# Side chains at the interface of a minibinder and a putative ThiS family protein

An arginine on a helix near the N-terminus was the most distinctive residue of the site studied here, which also took in several strands, loops and a glycine-rich tail. The target was a putative ThiS family protein from Nitrososphaerota, and the binder was a 93-residue minibinder. Every structure and every conclusion about binding came from computational prediction rather than measurement.

Target sequence: MITIKLLGGARKSFDSESIILDVNSITIGDLLEHLLSIKPNNTLDLDTKNILVAVNGIDSSALEGRNTLIQTNDTVSIIPVIHGGA

Starting binder: GKGVRVVIDKDEDYITYILDIDENGKILLTVQLEDEEKKYTKEEKKKIKDEAIEDVKKYFKKNLGSKVKSFKPNSYEIGKDLISVEAELFLLN

This is the structural model for those sequences.
Amino acid sequence: MITIKLLGGARKSFDSESIILDVNSITIGDLLEHLLSIKPNNTLDLDTKNILVAVNGIDSSALEGRNTLIQTNDTVSIIPVIHGGA
Amino acid sequence: GKGVRVVIDKDEDYITYILDIDENGKILLTVQLEDEEKKYTKEEKKKIKDEAIEDVKKYFKKNLGSKVKSFKPNSYEIGKDLISVEAELFLLN
């Protein structure tokens, strides 16, 4: 199983703090497509162009990006980025 | 790559630290204040900033140990929903 931890606005997008996937592996690209497909219609939008996807605390851009393979017992965090402003 | 981004969440406080670390040890620490129902005073945000700096020092000590020479916060900016800290990490060769 793979645990998807939802942070910030992502909790509101899915009305949950986490999602458990009963699979052995999935790429980040396929994960994002899956998340968009299961997102409820009347919740906060999830802007996949402005989120961080971290695998065990490391942002996926330092790995293989959307091709990064997530495996059993990995923890994935979905973090919407807050843009600065006073 | 050119640098790395590390995410540290303080789940119980609805606060997330995002560390951007470049190849020269330059760091941008972004503290995201994710609890929309909680309003922080400027003084509370300064305390959150100080705690974030200490937590990042502990993170580097834990993960890099004796390789850490120093961690020097240089400046900060307090925003509505985030705090930015510019810092430098110095490593022993």

The starting binder could not be placed on the target with confidence. A script chose the substitutions, and each design was made from, and compared with, the best so far, termed the baseline.

## The binder's loops

The first design changed aspartate 11 to tyrosine and aspartate 81 to lysine, and was predicted to bind far better. The binder's Tyr11 lay against target Lys5, Leu7, Arg11 and Glu17. It hydrogen-bonded to Glu17 and the backbones of Leu6 and Glu17, while its own backbone bonded to Arg11. The binder's Lys81 only grazed target Ile82. The contacts pointed toward the tyrosine, although this pairing could not apportion credit. Both substitutions entered the baseline.

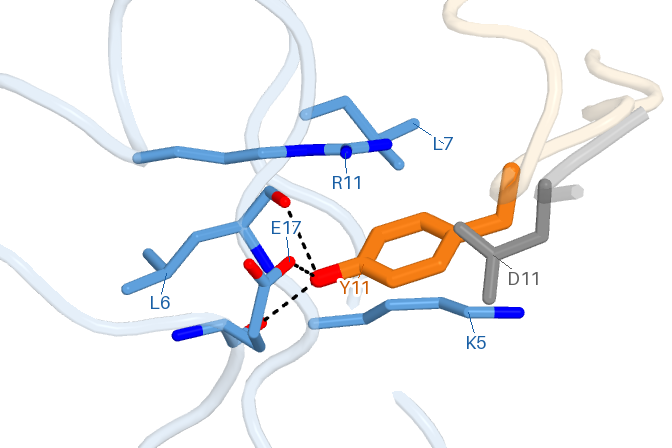
Aspartate 11 to tyrosine beside target Lys5, Leu6, Leu7, Arg11 and Glu17, with the old side chain gray, the new one orange and target residues blue. Throughout, dashed lines are the polar contacts of just the one model drawn; the text goes by what most predictions agree on, which may be fewer bonds.

For glycine 79 to lysine, the computed call was that binding rose. The glycine had made no consistent contact, whereas the lysine rested on target Gly84, probably because its length could bridge the gap to the tail. It was carried forward.

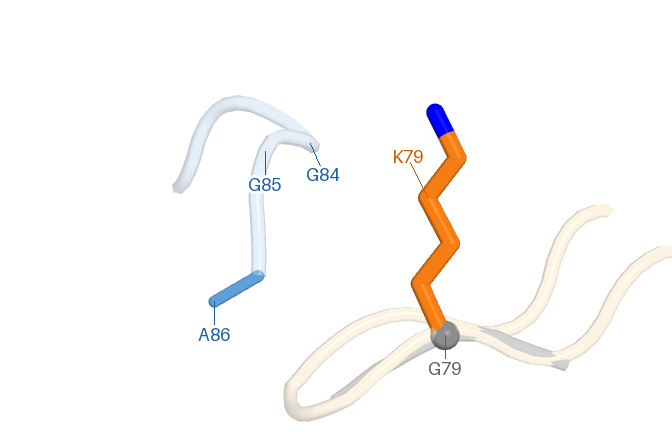
Glycine 79 to lysine, with target Gly84, Gly85 and Ala86.

## The strands facing the target's sheet and tail

Changing glutamine 32 to glutamate was expected to cause a large loss of binding. From the binder's third strand, Gln32 had hydrogen-bonded to the backbone of target Pro80 and Ile82 and leaned on Val81 and Ile82. With glutamate, no reliable complex emerged. Glutamate has nearly the same shape but cannot donate a hydrogen bond to a backbone carbonyl, suggesting that the amide mattered. Glutamine stayed.

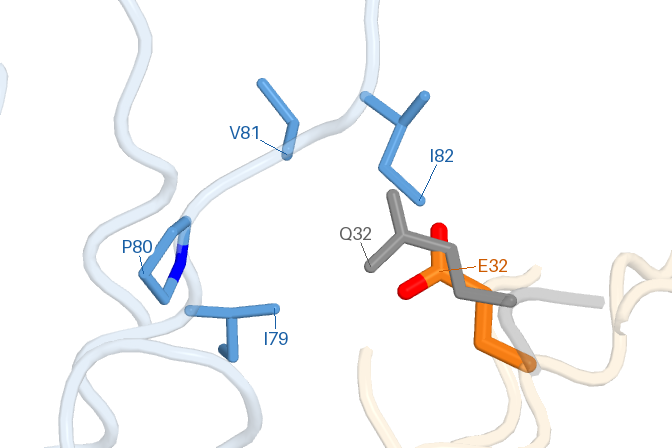
Glutamine 32 to glutamate, with target Ile79, Pro80, Val81 and Ile82.

The glutamine 32 to valine variant was predicted to be far less able to bind, and was discarded. Its placement was also uncertain. Valine might have suited the hydrophobic target Val81 and Ile82, but it lacked both the reach and the hydrogen-bonding group of glutamine.

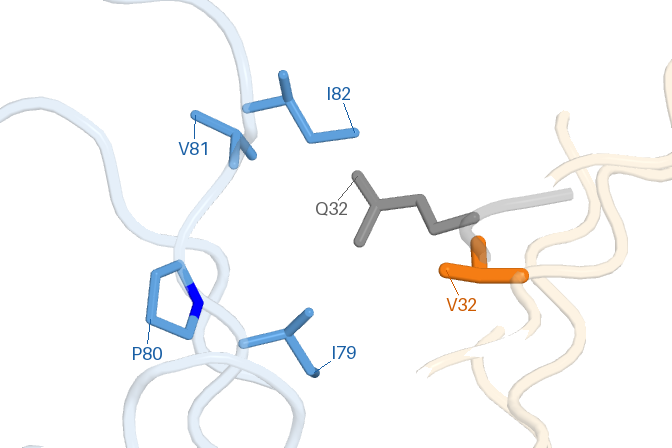
Glutamine 32 to valine, with target Ile79, Pro80, Val81 and Ile82.

With valine 7 to isoleucine, modelled binding went down. Both residues, on the binder's first strand, contacted target Ala54 and Ile79 and formed a backbone hydrogen bond with Gly57. These unchanged contacts did not explain the decline, and valine was retained.

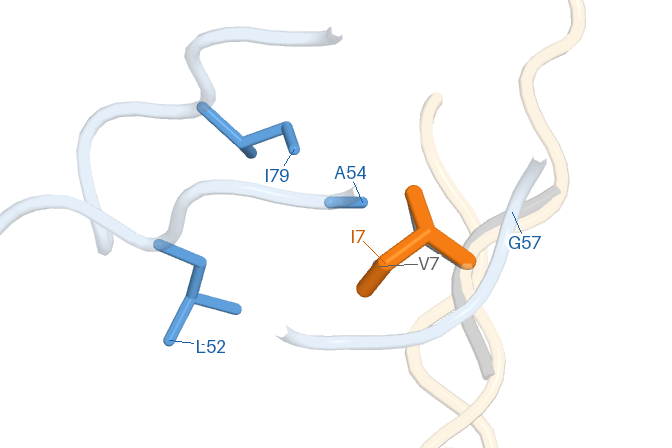
Valine 7 to isoleucine, with target Leu52, Ala54, Gly57 and Ile79.

Substitution of leucine 82 to isoleucine was projected to weaken binding. On the binder's fifth strand, leucine had met target Ile82, His83 and Gly84, and isoleucine lost His83. Branching nearer the backbone may have fitted the tail less well. The baseline was unchanged.

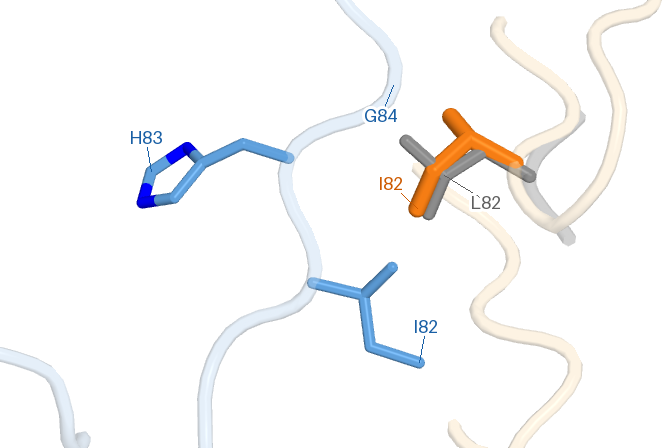
Leucine 82 to isoleucine, with target Ile82, His83 and Gly84.

## The face toward the target's helices and nearby loops

The tyrosine 14 to tryptophan variant was predicted to be far better able to bind. Tyrosine, on the binder's second strand, had touched target Arg11, and tryptophan covered Gly8 as well. A broad indole plausibly suited both the flat arginine head and the backbone exposed at a glycine. Elsewhere, binder Val4 gained contact with target Ile58, while binder Glu36 lost a salt bridge to target Lys12. This design became the baseline.

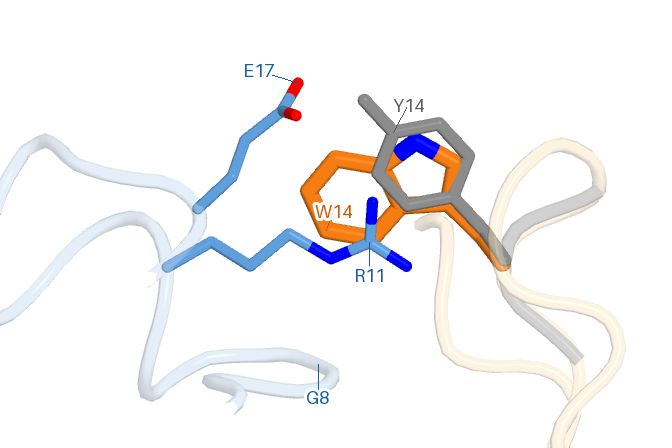
Tyrosine 14 to tryptophan, with target Gly8, Arg11 and Glu17.

Back at the tail, the computed verdict on leucine 82 to tyrosine was a steep fall in binding. Leucine had sat firmly against target Ile82 and His83, which tyrosine merely brushed, although binder Lys81 now settled on target Ile82. As with isoleucine, the side chain's shape seemed a poorer match. Leucine was kept.

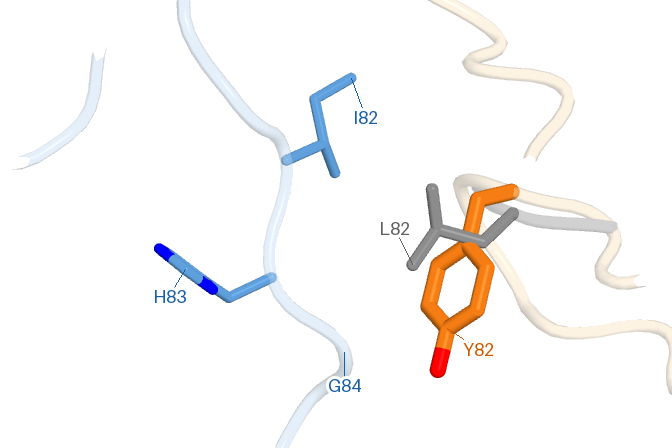
Leucine 82 to tyrosine, with target Ile82, His83 and Gly84.

Changing arginine 5 to glycine was expected to bring a large loss of binding. The backbone hydrogen bond from this first-strand position to target Asp59 survived, but side-chain contact with Leu52 and Asp59 vanished, and binder Val4 left target Ile58. Binder Val7 reached target Leu52 and the Glu36 salt bridge returned, without compensating. Arginine, which stayed, probably suited this patch by offering a hydrocarbon stem and a positive tip near an acid.

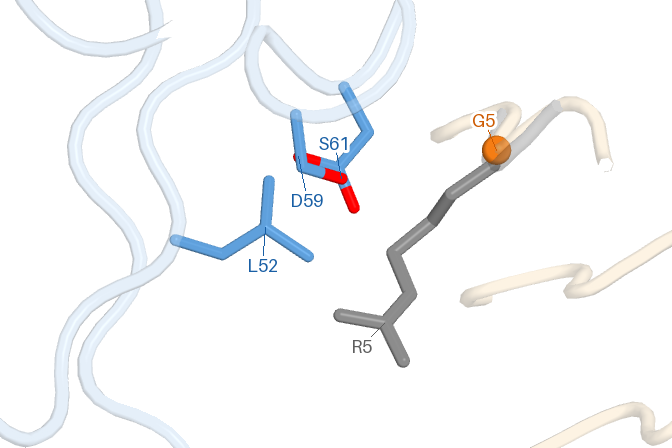
Arginine 5 to glycine, with target Leu52, Asp59 and Ser61.

## The third strand and its neighbors

The design combining threonine 16 to arginine with glutamate 34 to leucine was predicted to bind far less well, and was dropped. Binder Thr16 had lightly touched target Leu7 and Ile79, and binder Glu34 had lain against Gly8. The variant had no dependable placement, and neither substitution could be blamed individually.

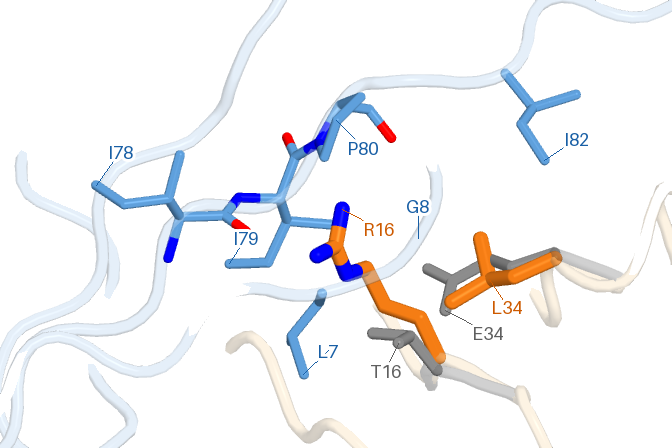
Threonine 16 to arginine and glutamate 34 to leucine, laid onto the earlier design's pose, with target Leu7, Gly8, Ile78, Ile79, Pro80 and Ile82.

For valine 6 to serine with glutamine 32 to phenylalanine, modelled binding was sharply down, and neither was adopted. Binder Val6 had only skimmed target Gly57 and Ile58, and the variant could not be docked convincingly. Losing the Gln32 amide fitted the earlier results, although the serine may have contributed.

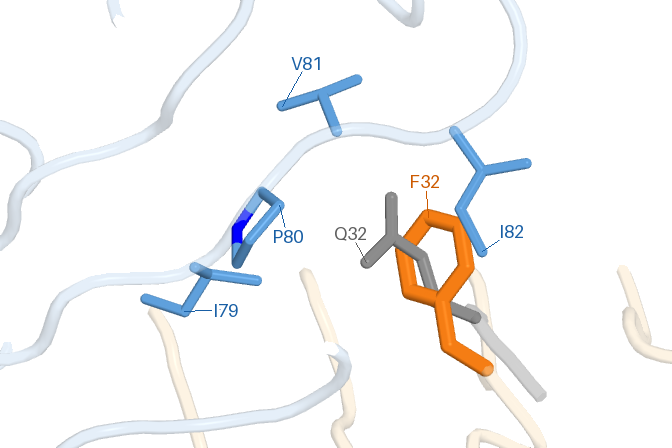
Glutamine 32 to phenylalanine, with target Ile79, Pro80, Val81 and Ile82.

Substitution of leucine 33 to phenylalanine was projected to weaken binding greatly, and was rejected. The binder's leucine had made only marginal contact with target Ile82, yet the variant's position became uncertain. The contacts offered little explanation, though the ring might have disturbed the binder's own packing.

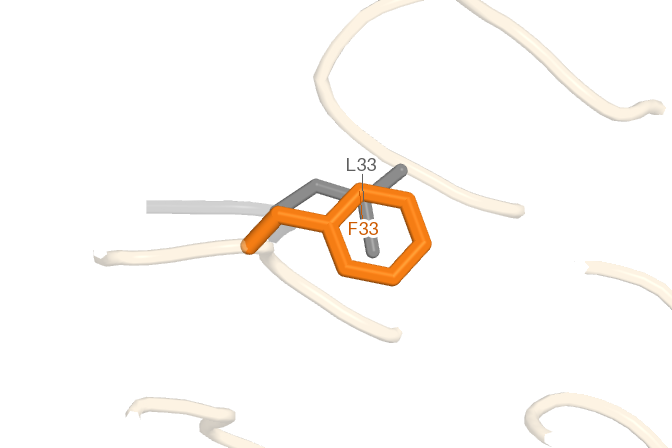
Leucine 33 to phenylalanine, with no target residue close enough to be drawn.

## Loop and strand contacts on both sides of the site

The tyrosine 11 to aspartate variant was predicted to be far less able to bind. This reversion removed the ring lying among target Lys5, Leu7, Arg11 and Glu17, and no reliable complex remained. Because binder Lys81 was still present, it isolated the importance of the tyrosine, which was retained.

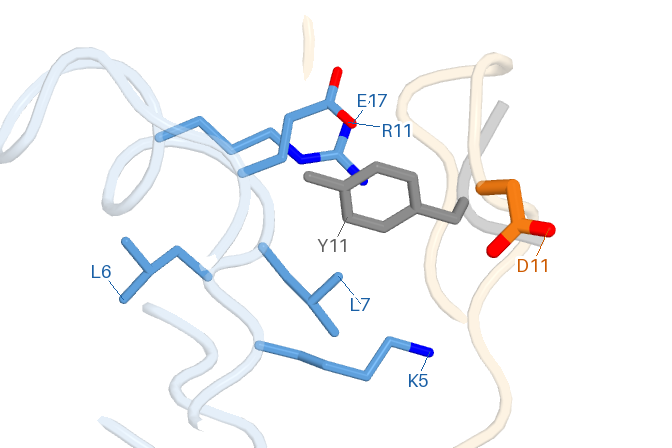
Tyrosine 11 to aspartate, with target Lys5, Leu6, Leu7, Arg11 and Glu17.

For tyrosine 11 to glutamate, the computed call was much weaker binding, again without a trustworthy placement. Despite the nearby target Lys5 and Arg11, neither acid replaced a ring and a hydroxyl donor, and both may have been repelled by Glu17. The baseline stood.

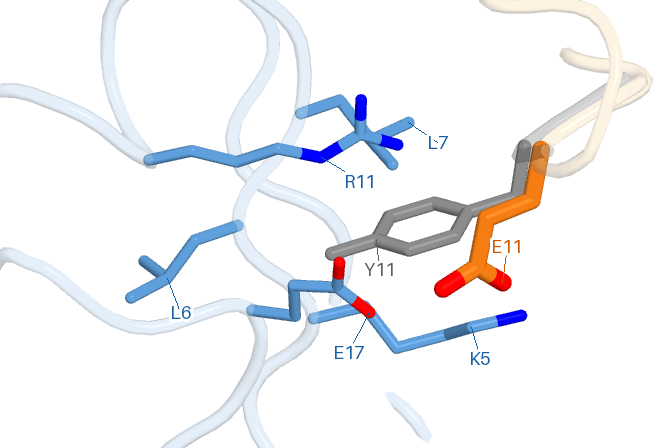
Tyrosine 11 to glutamate, with target Lys5, Leu6, Leu7, Arg11 and Glu17.

Changing lysine 81 to arginine was expected to leave binding about the same. Arginine made fuller contact with target Ile82 than lysine had, but this peripheral loop contact apparently added little. Lysine stayed.

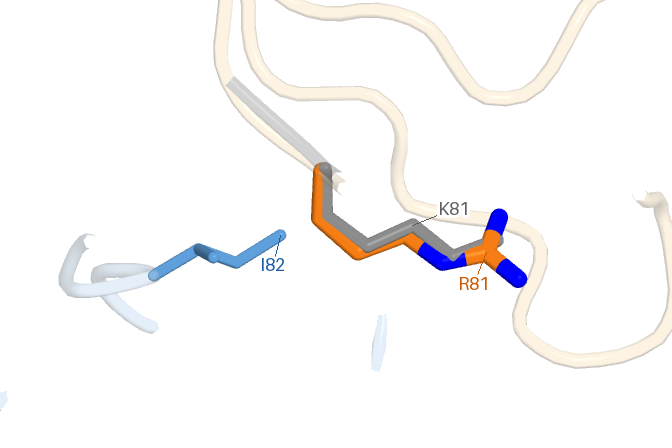
Lysine 81 to arginine, with target Ile82.

The glutamine 32 to aspartate variant was predicted to bind far less well, and was set aside. It could not be confidently positioned. Shorter than glutamine and lacking a donor, aspartate presumably could not sustain the bonds to the backbone of target Pro80 and Ile82.

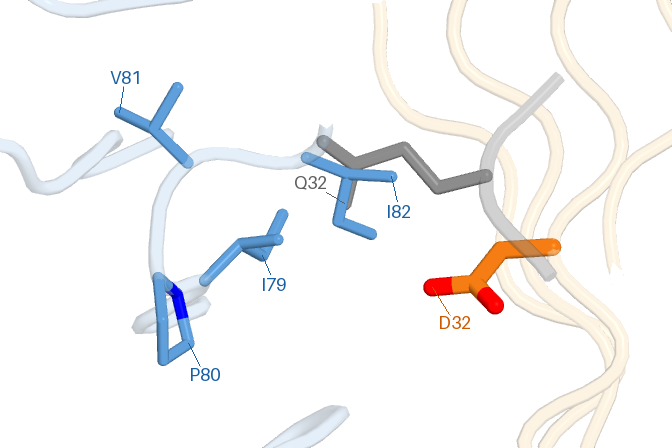
Glutamine 32 to aspartate, with target Ile79, Pro80, Val81 and Ile82.

With aspartate 9 to glutamate and tyrosine 11 to aspartate, modelled binding fell steeply, and neither was kept. Binder Asp9 had formed a salt bridge with target Lys5 and touched Leu7. No credible complex resulted, but removing the tyrosine alone had done the same, so the effect of glutamate remained unknown.

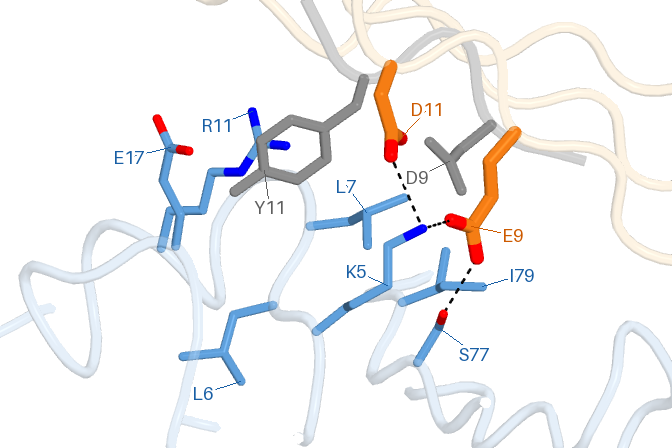
Aspartate 9 to glutamate and tyrosine 11 to aspartate, with target Lys5, Leu6, Leu7, Arg11, Glu17, Ser77 and Ile79.

Combining arginine 5 to leucine with leucine 82 to lysine was projected to cause a large loss of binding, and the binder shifted on the target. Its Leu5 still met target Leu52 and Asp59, but its backbone bond moved from Asp59 to Gly57. Its Lys82 bonded to the backbone of target Ile82 and touched Gly84, losing His83. Binder Val7 gave up Ala54 and Gly57 for target Leu7, binder Val4 left Ile58, and binder Asp9 gained a salt bridge with target Arg11. The strand pairing appeared to have slipped, though neither substitution could be singled out, and both were discarded.

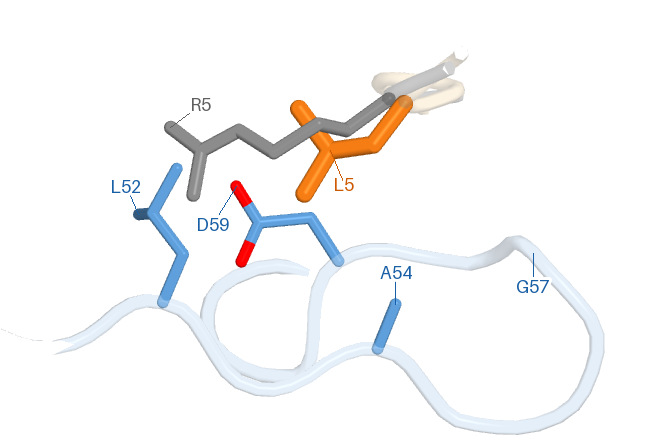
Arginine 5 to leucine, with the old binder laid onto the new pose beside target Leu52, Ala54, Gly57 and Asp59.

## The interface as a whole

The best design carried aspartate 11 to tyrosine, tyrosine 14 to tryptophan, glycine 79 to lysine and aspartate 81 to lysine. It had a confidently modelled interface and was predicted to bind far better than the start.

Its sequence: GKGVRVVIDKYEDWITYILDIDENGKILLTVQLEDEEKKYTKEEKKKIKDEAIEDVKKYFKKNLGSKVKSFKPNSYEIKKKLISVEAELFLLN

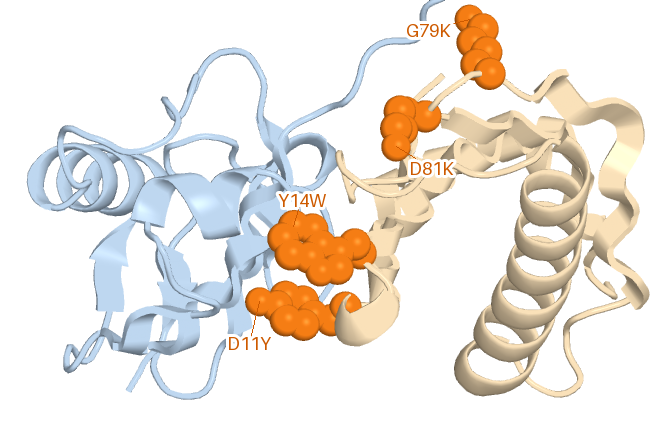
The whole final complex, with the target pale blue, the binder pale orange and side chains that differ from the start as orange spheres.

Around target Arg11, the predictions favored aromatic binder residues, with tyrosine at 11 for packing and hydrogen bonding and tryptophan at 14 for breadth. Along the target's Gly57 and Asp59, they favored a paired strand carrying a long, basic arginine at 5 and a compact valine at 7. At the tail, they favored a glutamine amide at 32, leucine at 82 and lysine at 79, while 81 accepted lysine or arginine. Binder Val4, Asp9, Ile18 and Glu34 also made contacts but were never varied alone.

The predictions argued against acids at 11, acidic or hydrophobic replacements at 32, glycine at 5, isoleucine at 7, phenylalanine at 33, and isoleucine or tyrosine at 82.